User: This antibody Fv covers a helix and the neighbouring loops of a bacterial HNH domain-containing protein.

Target: MAFSDEVVRQAWIRAGGKCECKRTTHNHYYGRCNKDLVWENRGREEGRGAWEAHHISSTGGDTLSNCEILCWDCHRQTF

Starting design: VH: QVQLVQSGAEVKKPGSSVKVSCKASGGDFTLQFFHWVRQAPGQGLEWIGRIVALDGVTNYNQKFKGRATITADKSTSTAYMELSSLRSEDTAVYYCARPDFFNLLILEYWGQGTLVTVSS VL: QIQLTQSPSSLSASVGDRVTITCSASSSVYDIYWYQQKPGKAPKAWIYYTDELESGVPSRFSGSGSGTDYTLTISSLQPEDFATYYCQQNKDYIWTFGGGTKVEIK

What does that surface offer?

Advisor: The target's Trp12, Ile13 and Trp39 form a hydrophobic patch under the heavy chain, while the light chain meets polar loops carrying Lys18, Arg32, Asn34, Asp36 and Arg48. Numbering is sequential along each chain. All structures and outcomes here are computed predictions, untested by experiment.

User: Light Tyr93 lies against target Arg32, hydrogen-bonding to it and to the Ala15 backbone. Is Y93R affinity-enhancing, affinity-reducing or neutral?

Advisor: Strongly affinity-reducing, as predicted against the start, our first reference. No reliable pose emerges; arginine may be repelled by Arg32.

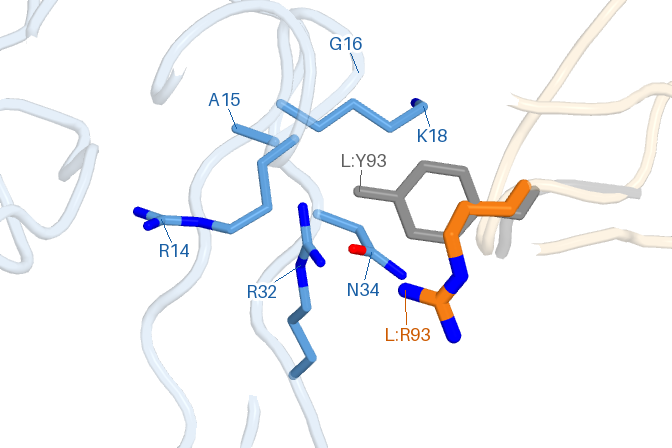
Light Y93R overlaid on the reference pose near target Ala15 and Arg32, with the old side chain gray, the new orange and the target blue. Dashes in these pictures mark polar contacts in a single prediction; a bond that most other predictions lack is treated as absent in the text.

User: Heavy Leu105 touches target Lys18 and Asp36. How does L105W compare?

Advisor: It probably underperforms the reference. Its placement is uncertain, but tryptophan may be too bulky here.

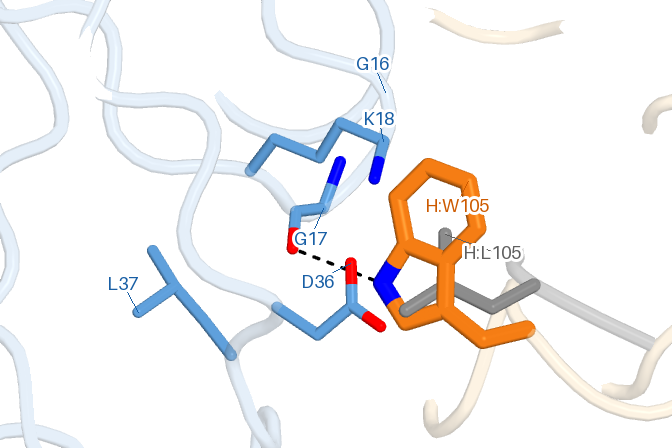
Heavy L105W near target Lys18 and Asp36.

User: Light Asp92 hydrogen-bonds to target Asn34. How does D92N change affinity?

Advisor: It probably lowers it sharply, and no dependable pose results. Asparagine is similar in size, which suggests the charge matters.

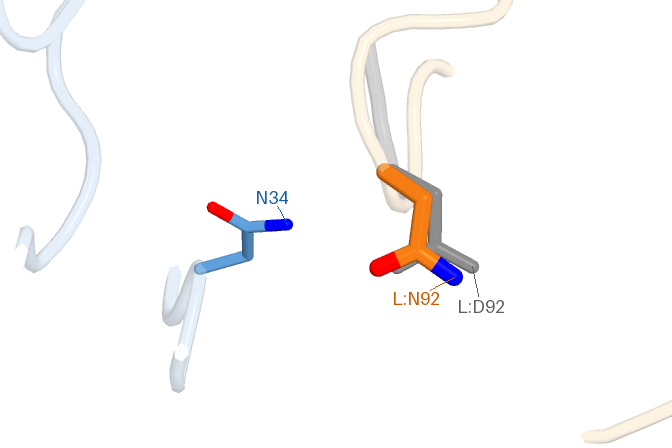
Light D92N overlaid on the reference pose near target Asn34.

User: Heavy Phe101 nestles among target Arg9, Trp12, Ile13 and Trp39. Is F101Y worth keeping?

Advisor: No, predicted binding declines. Tyrosine adds a hydrogen bond to the Arg9 backbone but loses Trp39, so a hydroxyl seems ill suited to this hydrophobic site.

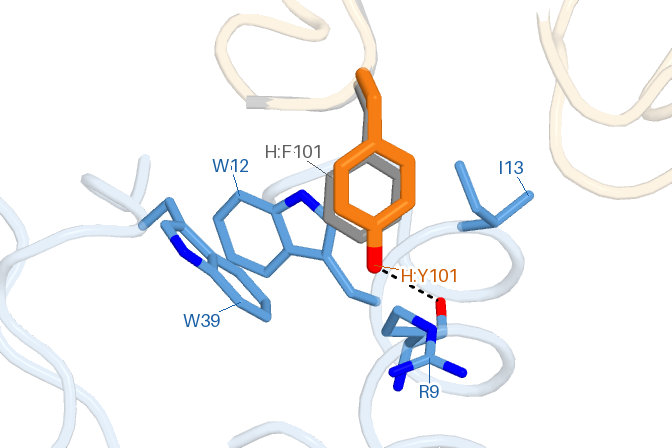
Heavy F101Y among target Arg9, Trp12, Ile13 and Trp39.

User: Heavy Phe102 rests on target Trp39. How would you classify F102Y?

Advisor: As affinity-enhancing in the prediction, so it becomes the reference. The ring keeps Trp39, and a new hydrogen bond to target Arg9 likely explains the gain.

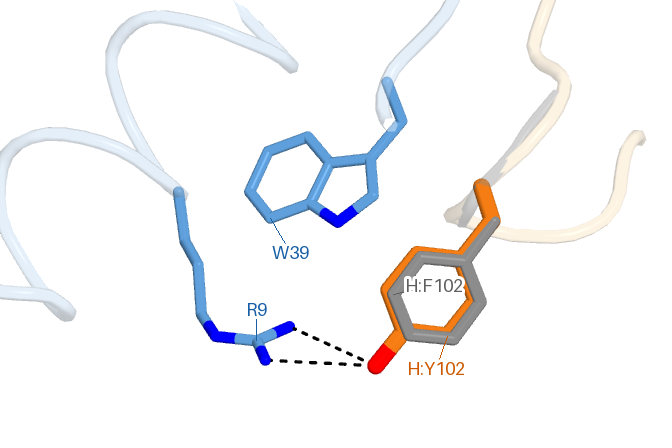
Heavy F102Y beside target Arg9 and Trp39.

User: Light Tyr30 hydrogen-bonds to the target's Cys33 backbone and touches Asn34 and Lys35. Evaluate Y30L.

Advisor: It probably falls short of the reference. Only the Lys35 contact survives, and gains at light Tyr93 apparently cannot replace the missing ring and hydroxyl.

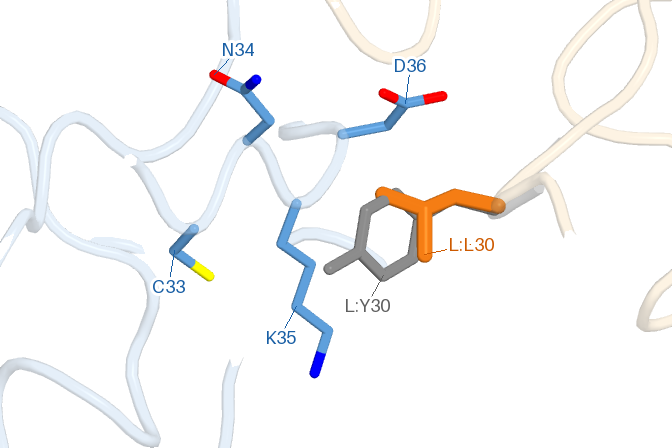
Light Y30L near target Cys33, Asn34 and Lys35.

User: Light Tyr49 contacts target Val38 and Arg48 and hydrogen-bonds to the Leu37 backbone. What does Y49E do to affinity?

Advisor: It probably lowers it. Glutamate retains just a backbone hydrogen bond to Arg48. Light Asp31 gains a salt bridge to that arginine, but the tyrosine's contacts seem to matter more.

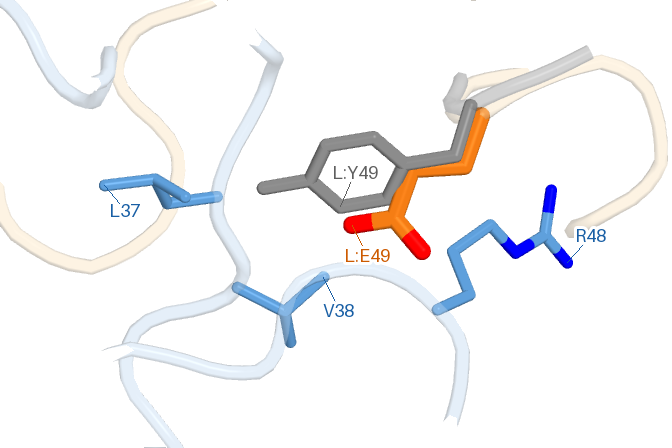
Light Y49E near target Leu37, Val38 and Arg48.

User: Heavy Leu54 leans on Gln10 and Ile13 of the target helix. Is L54S worth adopting?

Advisor: No, modelled binding declines steeply, with no trustworthy pose. Small, polar serine presumably leaves this part of the helix uncovered.

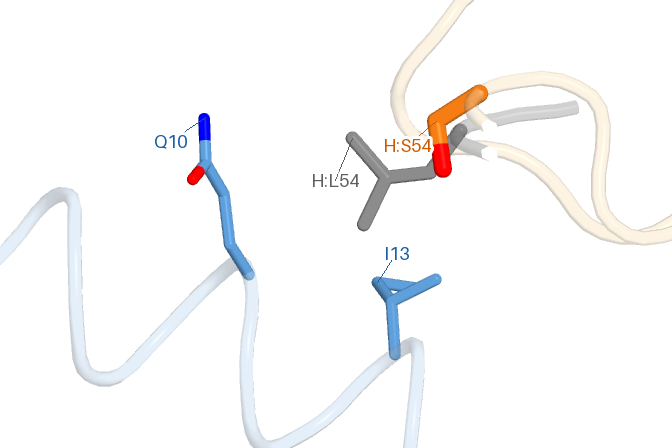
Heavy L54S overlaid on the reference pose near target Gln10 and Ile13.

User: Heavy Leu104 fits against target Trp12, Ile13, Gly16 and Gly17. Classify L104F.

Advisor: It is predicted to be strongly affinity-reducing. The pose is unresolved, but a rigid ring may not fit so close to the glycines' backbone.

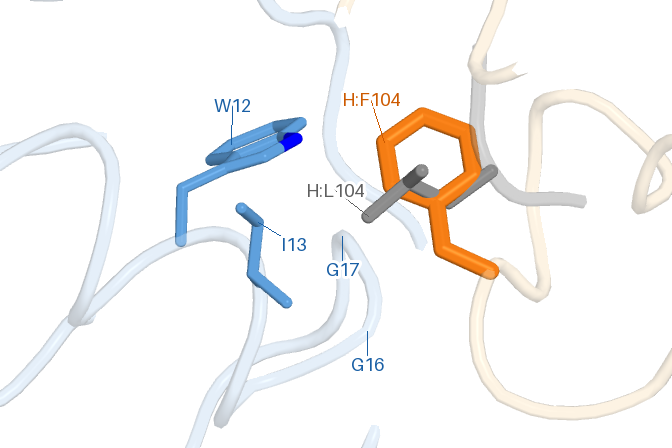
Heavy L104F near target Trp12, Ile13, Gly16 and Gly17.

User: In the current reference, light Asp92 only grazes target Lys18 and Asn34. How does D92T fare?

Advisor: Probably far below the reference. Threonine just brushes Lys18 and the binder shifts, breaking hydrogen bonds from heavy Tyr102 and light Tyr30. Lost negative charge is again a plausible cause.

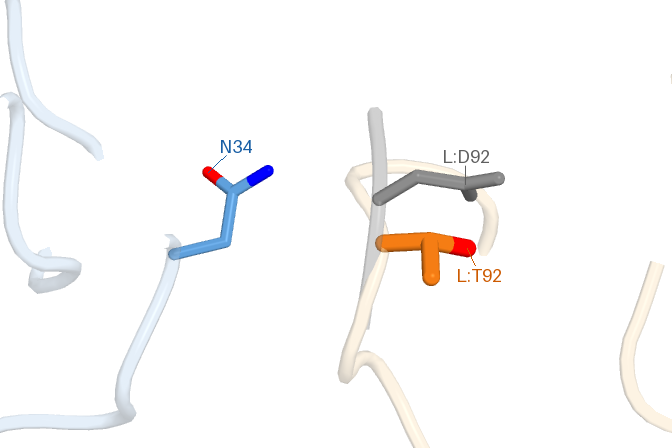
Light D92T beside target Asn34.

User: Heavy Phe101 still occupies the patch around target Trp12 and Trp39. How does F101D affect affinity?

Advisor: It probably lowers it greatly, and no convincing pose appears. Aspartate removes the ring and would put a charge against hydrophobic surface, which is likely costly.

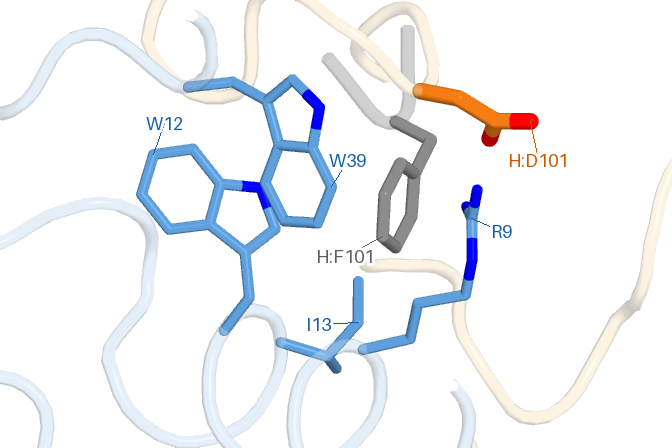
Heavy F101D overlaid on the reference pose near target Trp12, Ile13 and Trp39.

User: Light Lys91 hydrogen-bonds through its backbone to target Asn34. Would you keep K91Y?

Advisor: Yes, predicted binding improves, making this design the reference. The backbone now also bonds to target Lys18, while heavy Leu31 reaches target Arg9 and light Tyr49 reaches target Asp36. Removing a positive charge near Lys18 may be what helps.

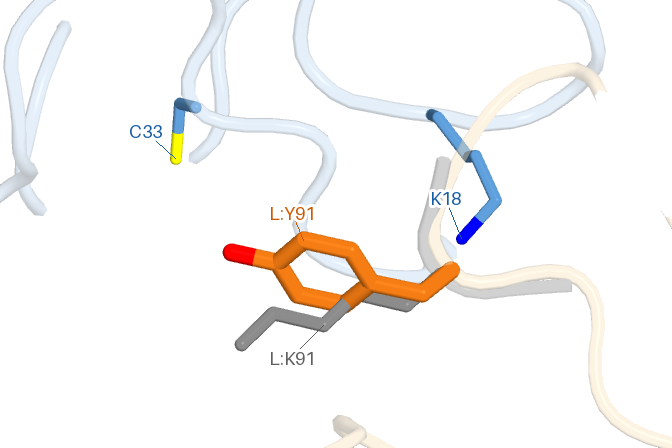
Light K91Y near target Lys18 and Cys33.

User: Light Asp51 forms a salt bridge with target Arg48. Is D51W enhancing, reducing or neutral?

Advisor: Affinity-reducing, by prediction. Tryptophan lies against Arg48, apparently a poor substitute for pairing with its charge.

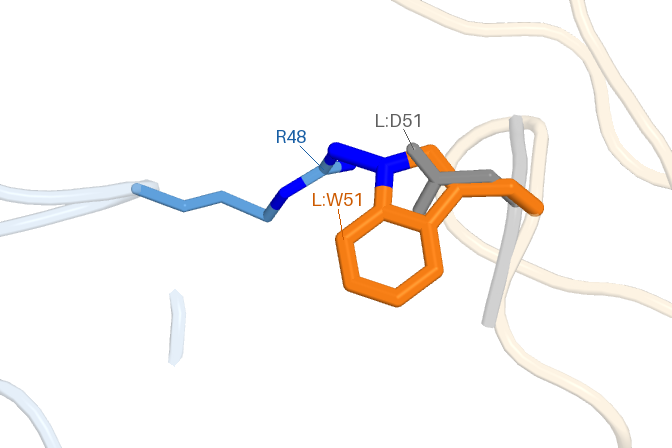
Light D51W beside target Arg48.

User: Light Asp31 sits near the like-charged target Asp36. Evaluate D31N.

Advisor: It probably matches the reference, so aspartate stays. Asparagine hydrogen-bonds to Asp36, but light Tyr49 and Tyr91 lose contacts, perhaps cancelling the benefit.

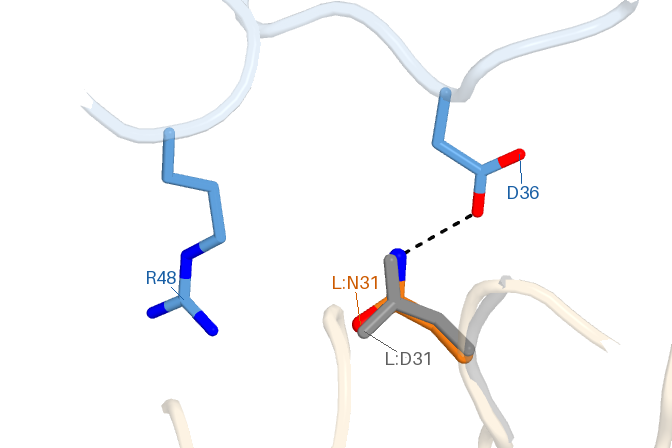
Light D31N near target Asp36 and Arg48.

User: Light Asn90 makes a backbone hydrogen bond to target Lys18. How does N90S change affinity?

Advisor: It probably leaves it about unchanged, and is not carried forward. Serine only skims Lys18, suggesting that bond contributes little.

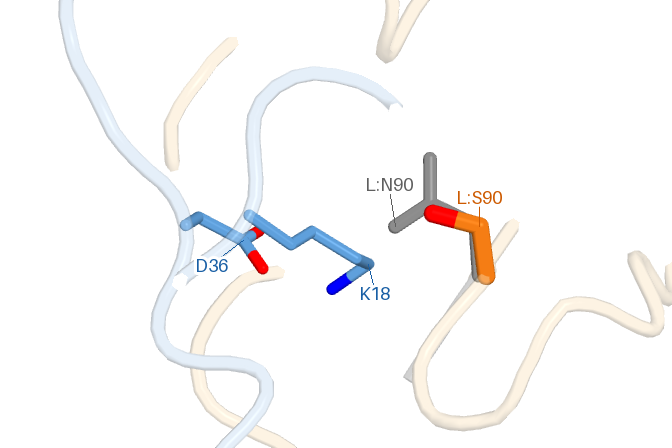
Light N90S near target Lys18 and Asp36.

User: Light Asp92 remains in glancing contact with target Lys18 and Asn34. Is D92H worth keeping?

Advisor: No, computed binding falls sharply. Histidine hydrogen-bonds to Asn34, but heavy Tyr102 and light Tyr49 lose contacts. Like asparagine and threonine, it removes a negative charge that may complement target Lys18 and Arg32.

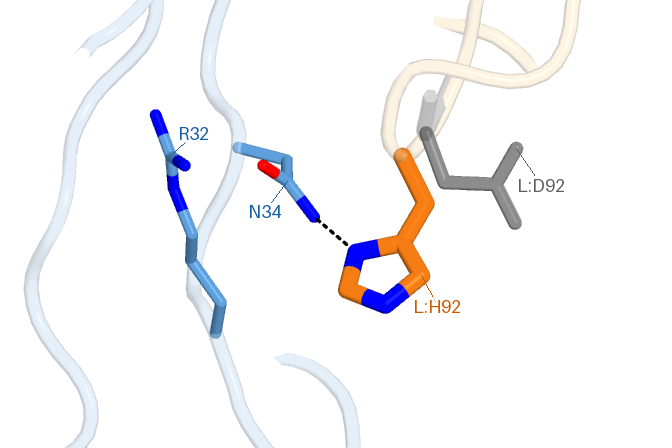
Light D92H near target Arg32 and Asn34.

User: The backbone of light Tyr91 bonds to target Lys18 and Asn34. Classify Y91R.

Advisor: It is expected to be affinity-reducing. The Lys18 bond disappears, as does heavy Leu31's contact with target Arg9. Both arginine and lysine trail tyrosine, consistent with positive charge being unwelcome here.

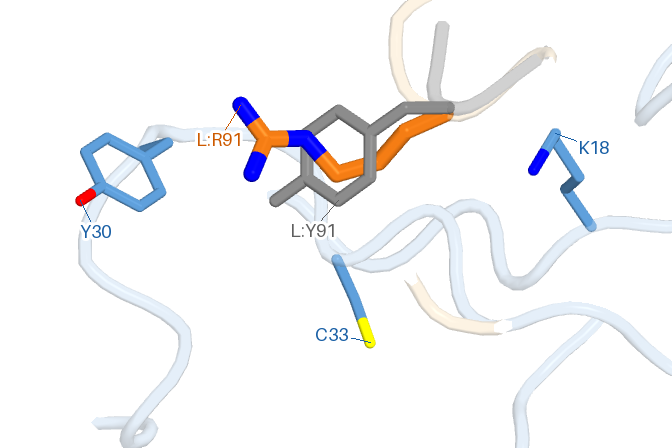
Light Y91R near the target's Lys18, Tyr30 and Cys33.

User: Heavy Phe33 touches target Ile13 and Gly16. How does F33I compare?

Advisor: It probably outperforms the reference, and replaces it. Isoleucine touches only Ile13, so the contacts do not explain the gain; a smaller side chain might ease crowding.

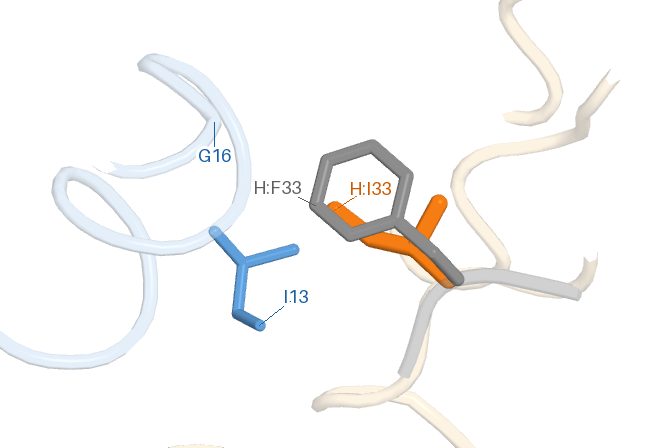
Heavy F33I near target Ile13 and Gly16.

User: Which design ranks highest overall?

Advisor: The one carrying the mutations heavy F33I/F102Y and light K91Y. It is predicted to bind far better than the start, with a confidently modelled interface.

Final design: VH: QVQLVQSGAEVKKPGSSVKVSCKASGGDFTLQIFHWVRQAPGQGLEWIGRIVALDGVTNYNQKFKGRATITADKSTSTAYMELSSLRSEDTAVYYCARPDFYNLLILEYWGQGTLVTVSS VL: QIQLTQSPSSLSASVGDRVTITCSASSSVYDIYWYQQKPGKAPKAWIYYTDELESGVPSRFSGSGSGTDYTLTISSLQPEDFATYYCQQNYDYIWTFGGGTKVEIK

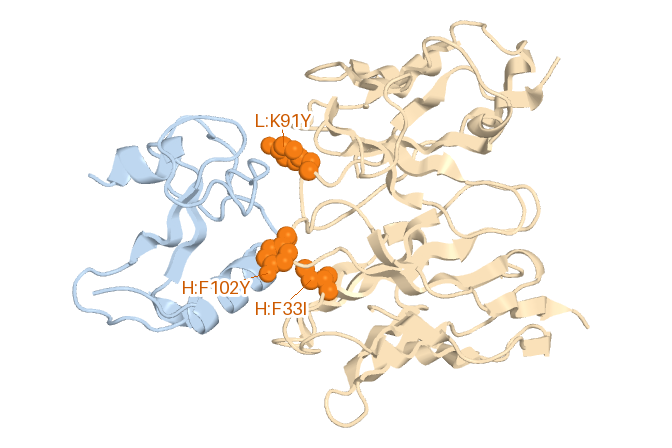
The final complex, with the target pale blue, the binder pale orange, and heavy F33I/F102Y and light K91Y as orange spheres.

User: What does this target want from a binder?

Advisor: The predictions favor closely fitted hydrophobic side chains over the target's helix and adjoining loops: heavy Phe101, Leu104, Leu54 and Ile33, with Leu105 alongside. A hydroxyl helps at heavy 102, where it reaches target Arg9, but hurts at heavy 101.

On the light chain they favor tyrosines at 30, 49, 91 and 93, Asp51 opposite target Arg48, and Asp92 despite its sparse contacts. Light 31 tolerates asparagine and light 90 serine.

They argue against large aromatics at heavy 104 and 105, small polar or charged residues at heavy 54 and 101, positive charge at light 91 and 93, and losing the negative charge at light 51 or 92.